The target is bacterial phosphoribosylglycinamide formyltransferase 1.

Target sequence: MNLLFLGNIDSPLIEIIRSFGEDVITTTLVVTPYYLAEHHIDFIISYGYPHIISEDVIKKMHGKAINLHISYLPWNRGSDPDLWSVADDTPKGVTIHYLDKGVDTGDIIAQKEVACSPEDTLGEYYDRLHRELQEMFRETWPNIKLGKVPRIKQEGEGSCHLSVDREKFVHLLTKGSDTLVKELLMKD

Starting binder sequence: SGELKQKVDNLVDAQQNSDDTDEIMDAARNLGGVDDLSGLSVEDLTKAVNAVADLLYEPDKYGLTAQHIAELKALLARLQAEFQRKTQ

The two are predicted to dock like this:
Amino acid sequence: MNLLFLGNIDSPLIEIIRSFGEDVITTTLVVTPYYLAEHHIDFIISYGYPHIISEDVIKKMHGKAINLHISYLPWNRGSDPDLWSVADDTPKGVTIHYLDKGVDTGDIIAQKEVACSPEDTLGEYYDRLHRELQEMFRETWPNIKLGKVPRIKQEGEGSCHLSVDREKFVHLLTKGSDTLVKELLMKD
Amino acid sequence: SGELKQKVDNLVDAQQNSDDTDEIMDAARNLGGVDDLSGLSVEDLTKAVNAVADLLYEPDKYGLTAQHIAELKALLARLQAEFQRKTQ
Repeated sequence: MNLLFLGNIDSPLIEIIRSFGEDVITTTLVVTPYYLAEHHIDFIISYGYPHIISEDVIKKMHGKAINLHISYLPWNRGSDPDLWSVADDTPKGVTIHYLDKGVDTGDIIAQKEVACSPEDTLGEYYDRLHRELQEMFRETWPNIKLGKVPRIKQEGEGSCHLSVDREKFVHLLTKGSDTLVKELLMKD
Repeated sequence: SGELKQKVDNLVDAQQNSDDTDEIMDAARNLGGVDDLSGLSVEDLTKAVNAVADLLYEPDKYGLTAQHIAELKALLARLQAEFQRKTQ
């Protein structure tokens, strides 16, 4: 398949996708229905993509569009999901879900809880979330490709954050990624 | 600039609301005639790309000739190049 990967071009996920024999296409251009047709895109995989994917693009894919997210949805939709899972002490984990018109609101394909210790650094937790998500993708992709996966509607209020909302706890991030999880939990 | 933003807004409006091919292409040419698009924000570049791409996706709907399509492809390439420069 011709897979459009939307995310960091250095992502380890690209080589995982290629290991299944898929053709991976990346872009720095605005993605439009015309772009999808021009490049014969069969499937979209979004992972850390910083731009909005328009509803018209999602509709054009007819459900062949997924996102990889480093929170346990419906908790921590939107920005900085790893940091918010610690700051608000919510369920912690990773989710693969279908794209829809909302921000991280599409039907869930797979989820996994991820361990987090107060003695972890934020960097160690971030890396663990990504490793677990990438491995869950490796395990799930063959069935996603065949459409043989569940579509679990998100239920419950959960939470959602904008990039600017991190101002609430940014003062606690004194060591950046070396900051301990327990330091973010102990808000002033 | 405000002048560049207005050219984008005119193109978007013509693409969405005009049934006159000449009006649509006049708006596209007004934007495409600007040598330096670096004054457009990422938001306005995205709007312009979407408008031009929609015209190219269904050219018969807008009565576009082969010459119109060639002009719009050239404009699209310029808009996408500018978007790419601003987001990398």

All structures and binding effects here are computed rather than measured, so they may be mistaken.

What does K73A, in the binder's fourth helix, do? It is predicted to weaken binding greatly, so the starting design remains the baseline. Binder K73 only grazes target Y34, yet with alanine there the binder has no reliable placement on the target. So light a contact does not explain the loss, though removing a charge may matter.

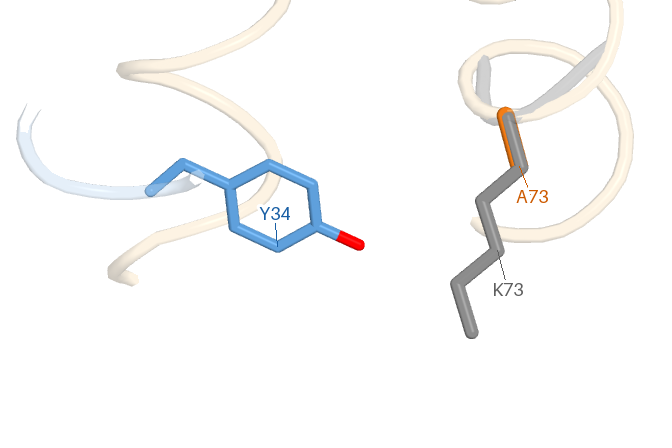
K73A is overlaid on the baseline pose, with the old side chain in gray, the new one in orange and target Y34 in blue. Dashes in these pictures mark polar contacts in a single prediction; the description keeps to bonds found in a majority of the models.

How does L56V, in the third helix, compare? This variant is a much poorer predicted binder and is set aside. Binder L56 rests against the ring of target Y34, while the valine variant yields no dependable complex. Valine is also hydrophobic, but it is shorter and branches next to the backbone, so it may reach the ring less well and suit the helix less.

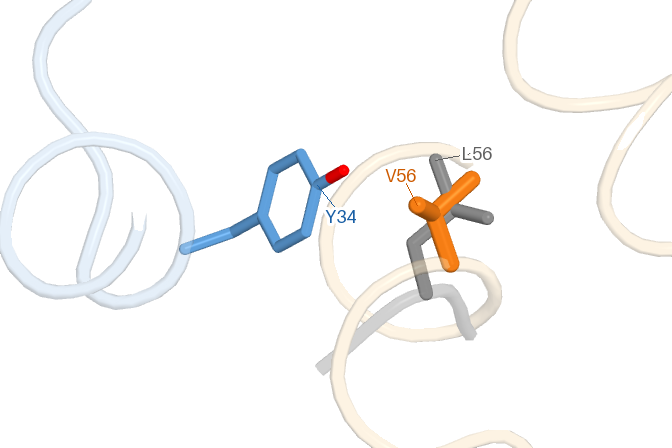
L56V is overlaid on the baseline pose beside target Y34.

What happens when F83D puts an acid in the fourth helix? Predicted binding falls sharply, and the baseline stands. Binder F83 lies against target L29, V30 and H51, and with aspartate the docking becomes uncertain. A small, charged group that prefers water is probably a poor substitute for a ring covering leucine and valine.

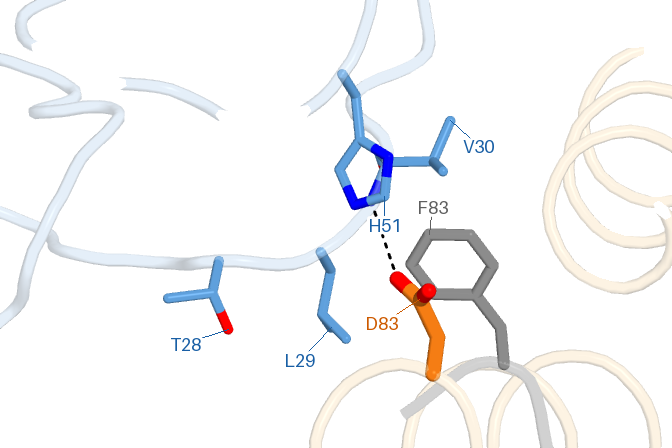
F83D is shown with target T28, L29, V30 and H51.

What is the effect of Y57E, in the third helix? It is predicted to weaken binding severely and is not kept. Binder Y57 sits against target P33 and Y34 and forms a hydrogen bond to target K60. Glutamate could in principle pair with that lysine, but no convincing complex emerges, which suggests that a charge cannot make up for the lost ring packing.

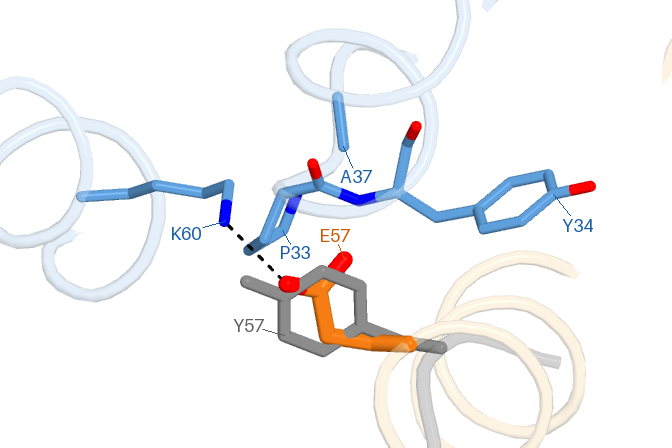
Y57E is shown with target P33, Y34, A37 and K60.

How does the binder fare with an aromatic ring from L56Y? It becomes a far poorer predicted binder, so leucine stays. The baseline's contact between binder L56 and target Y34 gives way to an unsettled binding mode. Two tyrosines can stack, but the bulkier, more rigid side chain may not fit the space that leucine occupies.

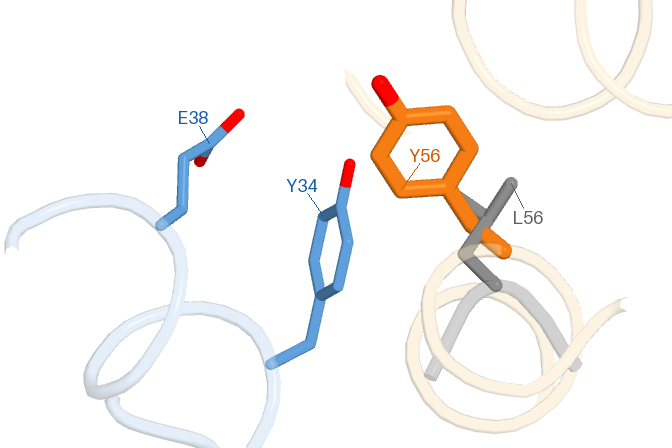
L56Y is overlaid on the baseline pose near target Y34 and E38.

What comes of V49A, in the third helix? Binding is predicted to be much weaker, and the mutation is dropped. Binder V49 makes a hydrophobic contact with target V30, whereas the alanine variant cannot be placed with confidence. Removing two methyl groups plausibly leaves a gap where the valines met.

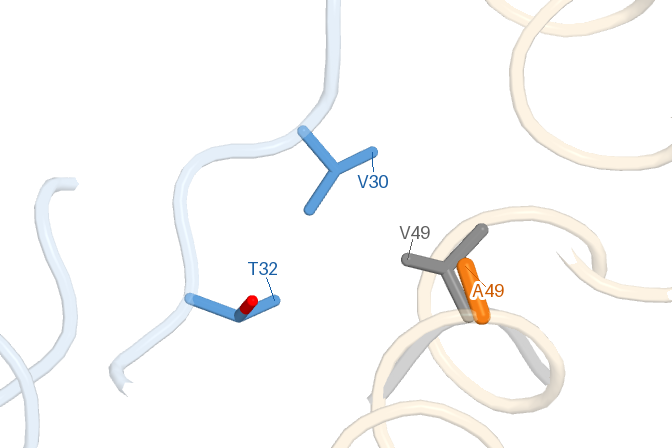
V49A is overlaid on the baseline pose near target V30 and T32.

Does Q84Y, in the fourth helix, change predicted binding? It weakens it greatly in the prediction, leaving the baseline unchanged. Binder Q84 both touches target T28 and hydrogen-bonds to it, and with tyrosine there is no clear bound arrangement. Tyrosine can form hydrogen bonds too, but its hydroxyl sits at the far end of a stiff ring and probably cannot stand in for the amide.

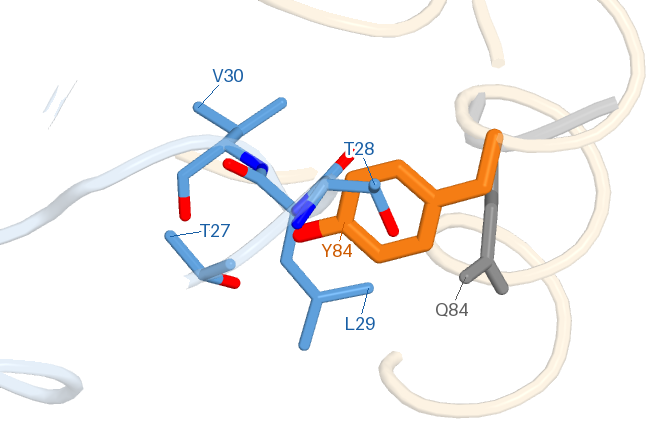
Q84Y is overlaid on the baseline pose with target T27, T28, L29 and V30.

What about the larger ring introduced by L56W? The variant is a much poorer predicted binder and is discarded. Where leucine meets target Y34 in the baseline, tryptophan gives no trustworthy interface. With valine and tyrosine faring similarly, the position seems to depend on shape as well as hydrophobicity.

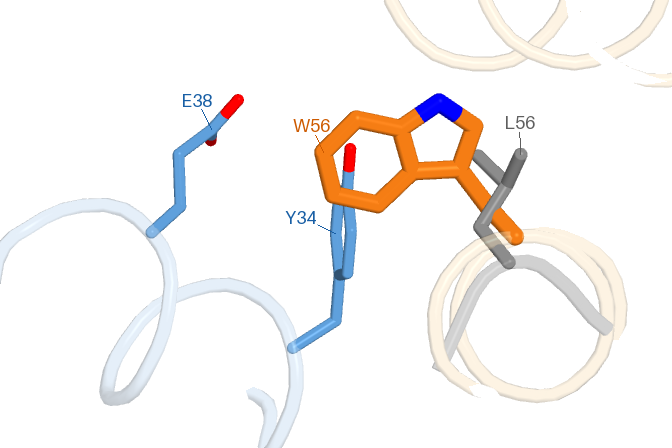
L56W is overlaid on the baseline pose near target Y34 and E38.

What does A28V, in the binder's second helix, do? It is predicted to strengthen binding, and this variant becomes the baseline. Neither alanine nor valine keeps up a contact with the target, so the interface offers no explanation. The larger side chain might adjust how the binder's own helices fit together, but that is conjecture.

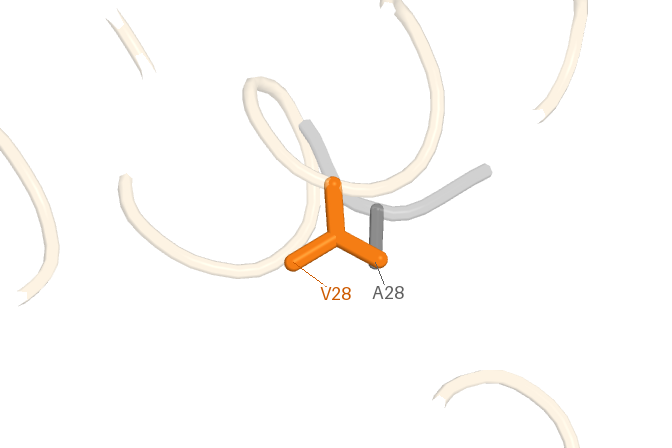
A28V is shown with no target residue near enough to draw.

How does D54N, in the third helix, compare with that baseline? It gives a better predicted binder and is carried forward, making the baseline A28V/D54N. Binder position 54 has no lasting contact with the target before or after. Asparagine removes a negative charge while keeping nearly the same size, so an electrostatic effect is possible, although the contacts do not establish one.

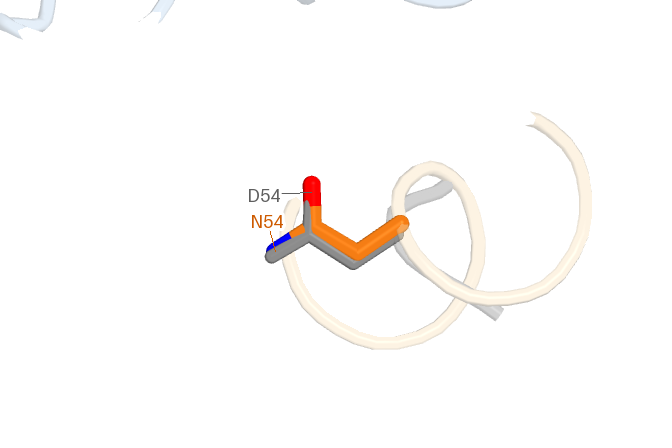
D54N is shown with no target residue close enough to include.

What happens with D60E, in the loop after the third helix? Predicted binding is essentially unchanged, and the baseline keeps aspartate. Neither residue engages the target consistently. Adding one methylene group while preserving the charge probably alters little that the target encounters.

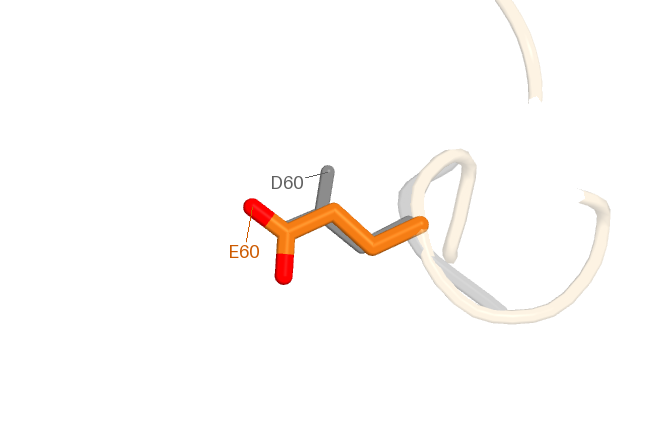
D60E is shown without target residues, as none lies close by.

What is the result of T46I, in the third helix? The mutation is predicted to weaken binding and is left out. Binder T46 only brushes target V30, while isoleucine packs against it, so a fuller hydrophobic contact does not guarantee a better design. The added bulk might disturb neighboring packing, or the threonine hydroxyl might be useful, but the contacts do not settle the cause.

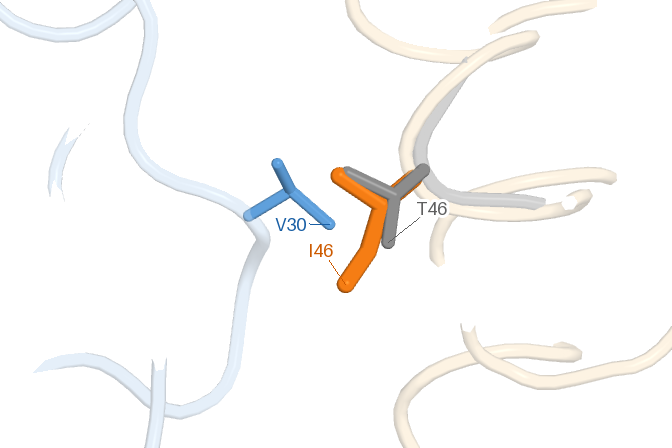
T46I is shown beside target V30.

How does the design respond to A74E, in the fourth helix? It becomes a far poorer predicted binder, so alanine is retained. Binder A74 has no persistent partner on the target, yet the glutamate variant loses a well-defined docking position. Direct contacts cannot account for this, and any effect of the added charge or size is presumably indirect.

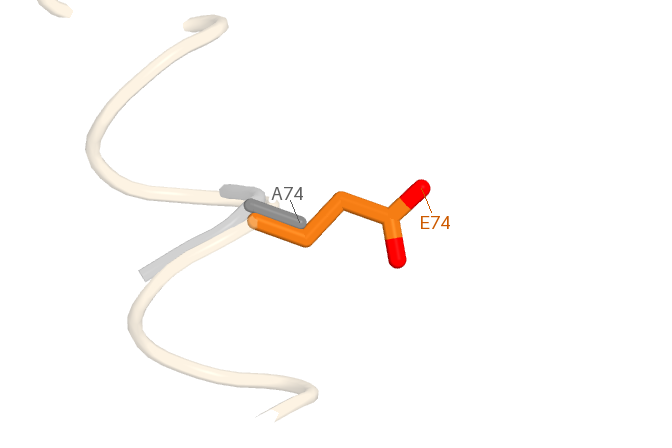
A74E is shown with no target residue within drawing distance.

What does the polar side chain from L56Q do? It is predicted to weaken binding greatly, and the baseline remains A28V/D54N. Binder L56 still lies against target Y34 in that baseline, while the glutamine variant has no reliable placement. Glutamine is fairly close to leucine in size, which suggests that this contact also needs a nonpolar surface.

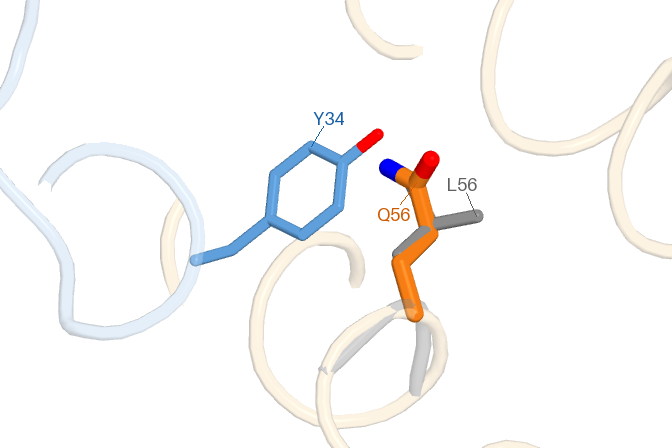
L56Q is overlaid on the baseline pose beside target Y34.

How does Q84M fare? Predicted binding drops steeply, and glutamine stays. In the baseline, binder Q84 hydrogen-bonds to target T28 and nestles against target T28 and L29, but with methionine the complex is uncertain. Methionine has similar length and flexibility without the amide. Together with Q84Y, this points to the value of a well-placed hydrogen-bonding group.

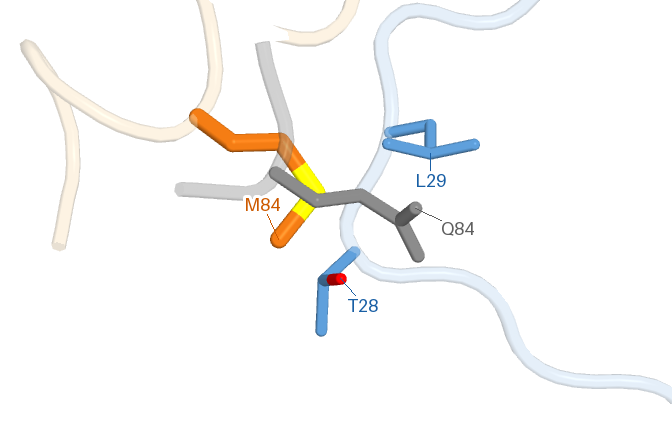
Q84M is shown with target T28 and L29.

What follows from lengthening a third-helix side chain with N50Q? The variant is a better predicted binder, and the baseline becomes A28V/N50Q/D54N. Binder N50 lightly touches target V30, V31 and T32, while Q50 makes similarly light contact with target V30, T32 and S54. Binder A53 also gains packing against target Y34. The longer amide may let the helix settle more favorably, so the benefit could lie partly with its neighbor.

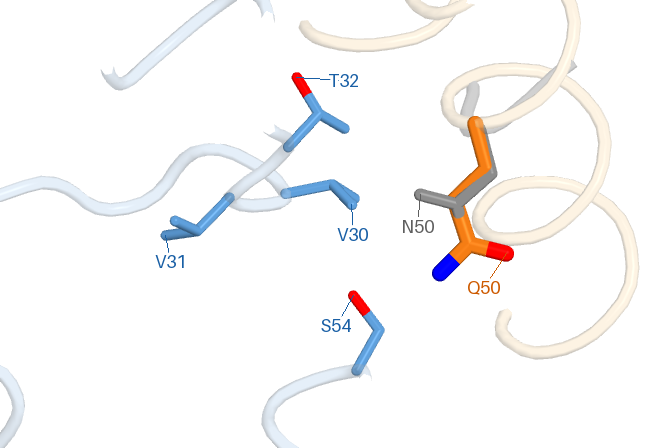
N50Q is shown with target V30, V31, T32 and S54.

What happens when F83Q puts a neutral amide in the fourth helix? It is predicted to weaken binding severely and is not adopted. Binder F83 covers target L29 and V30 in this baseline, and the glutamine variant gives no dependable complex. Since both aspartate and glutamine fare badly here, losing the large hydrophobic ring is a likelier cause than charge alone.

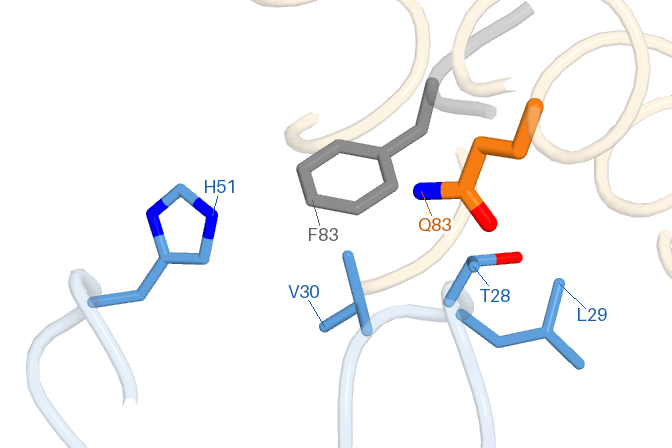
F83Q is shown with target T28, L29, V30 and H51.

The best design overall is A28V/N50Q/D54N. It is a much better predicted binder than the starting design, and its interface is modelled with confidence.

Final binder sequence: SGELKQKVDNLVDAQQNSDDTDEIMDAVRNLGGVDDLSGLSVEDLTKAVQAVANLLYEPDKYGLTAQHIAELKALLARLQAEFQRKTQ

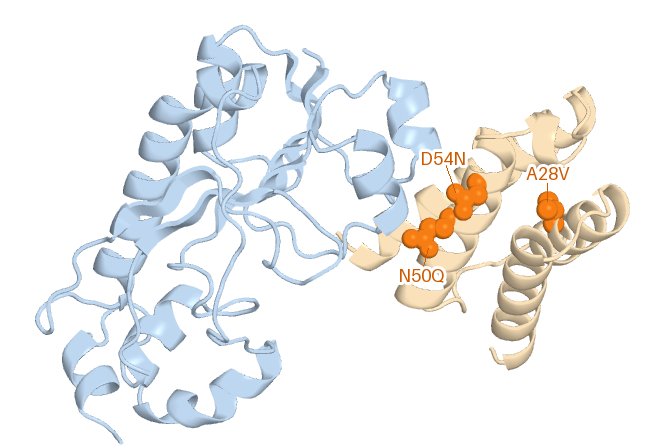
The final complex is shown with the target in pale blue, the binder in pale orange and the side chains of A28V/N50Q/D54N as orange spheres.

The predictions favor a binder whose third and fourth helices cover the target's loop residues T28, L29, V30 and T32 and the adjoining helical residues P33 and Y34. Around target Y34, they favor leucine at binder position 56 and an aromatic ring at 57, alongside binder A53 and L76. In the final model, binder Y57 also lies against target P33, A37 and K60. Along the loop, they favor valine at binder position 49 against target V30, a large hydrophobic ring at 83 over target L29 and V30, and glutamine at 84 to hydrogen-bond with target T28. Binder Q80 bonds to the backbone of target V30, and binder T87 meets target H51, although no variant tests these two, A53 or L76.

The predicted gains come from binder positions with little or no target contact: valine at 28, glutamine at 50 and asparagine at 54. The predictions disfavor shorter, aromatic or polar replacements for binder L56, trimming V49, exchanging the rings of Y57 or F83 for small polar groups, and giving up the amide of Q84. They also disfavor T46I, K73A and A74E, so a binder position with little target contact cannot be assumed free to change.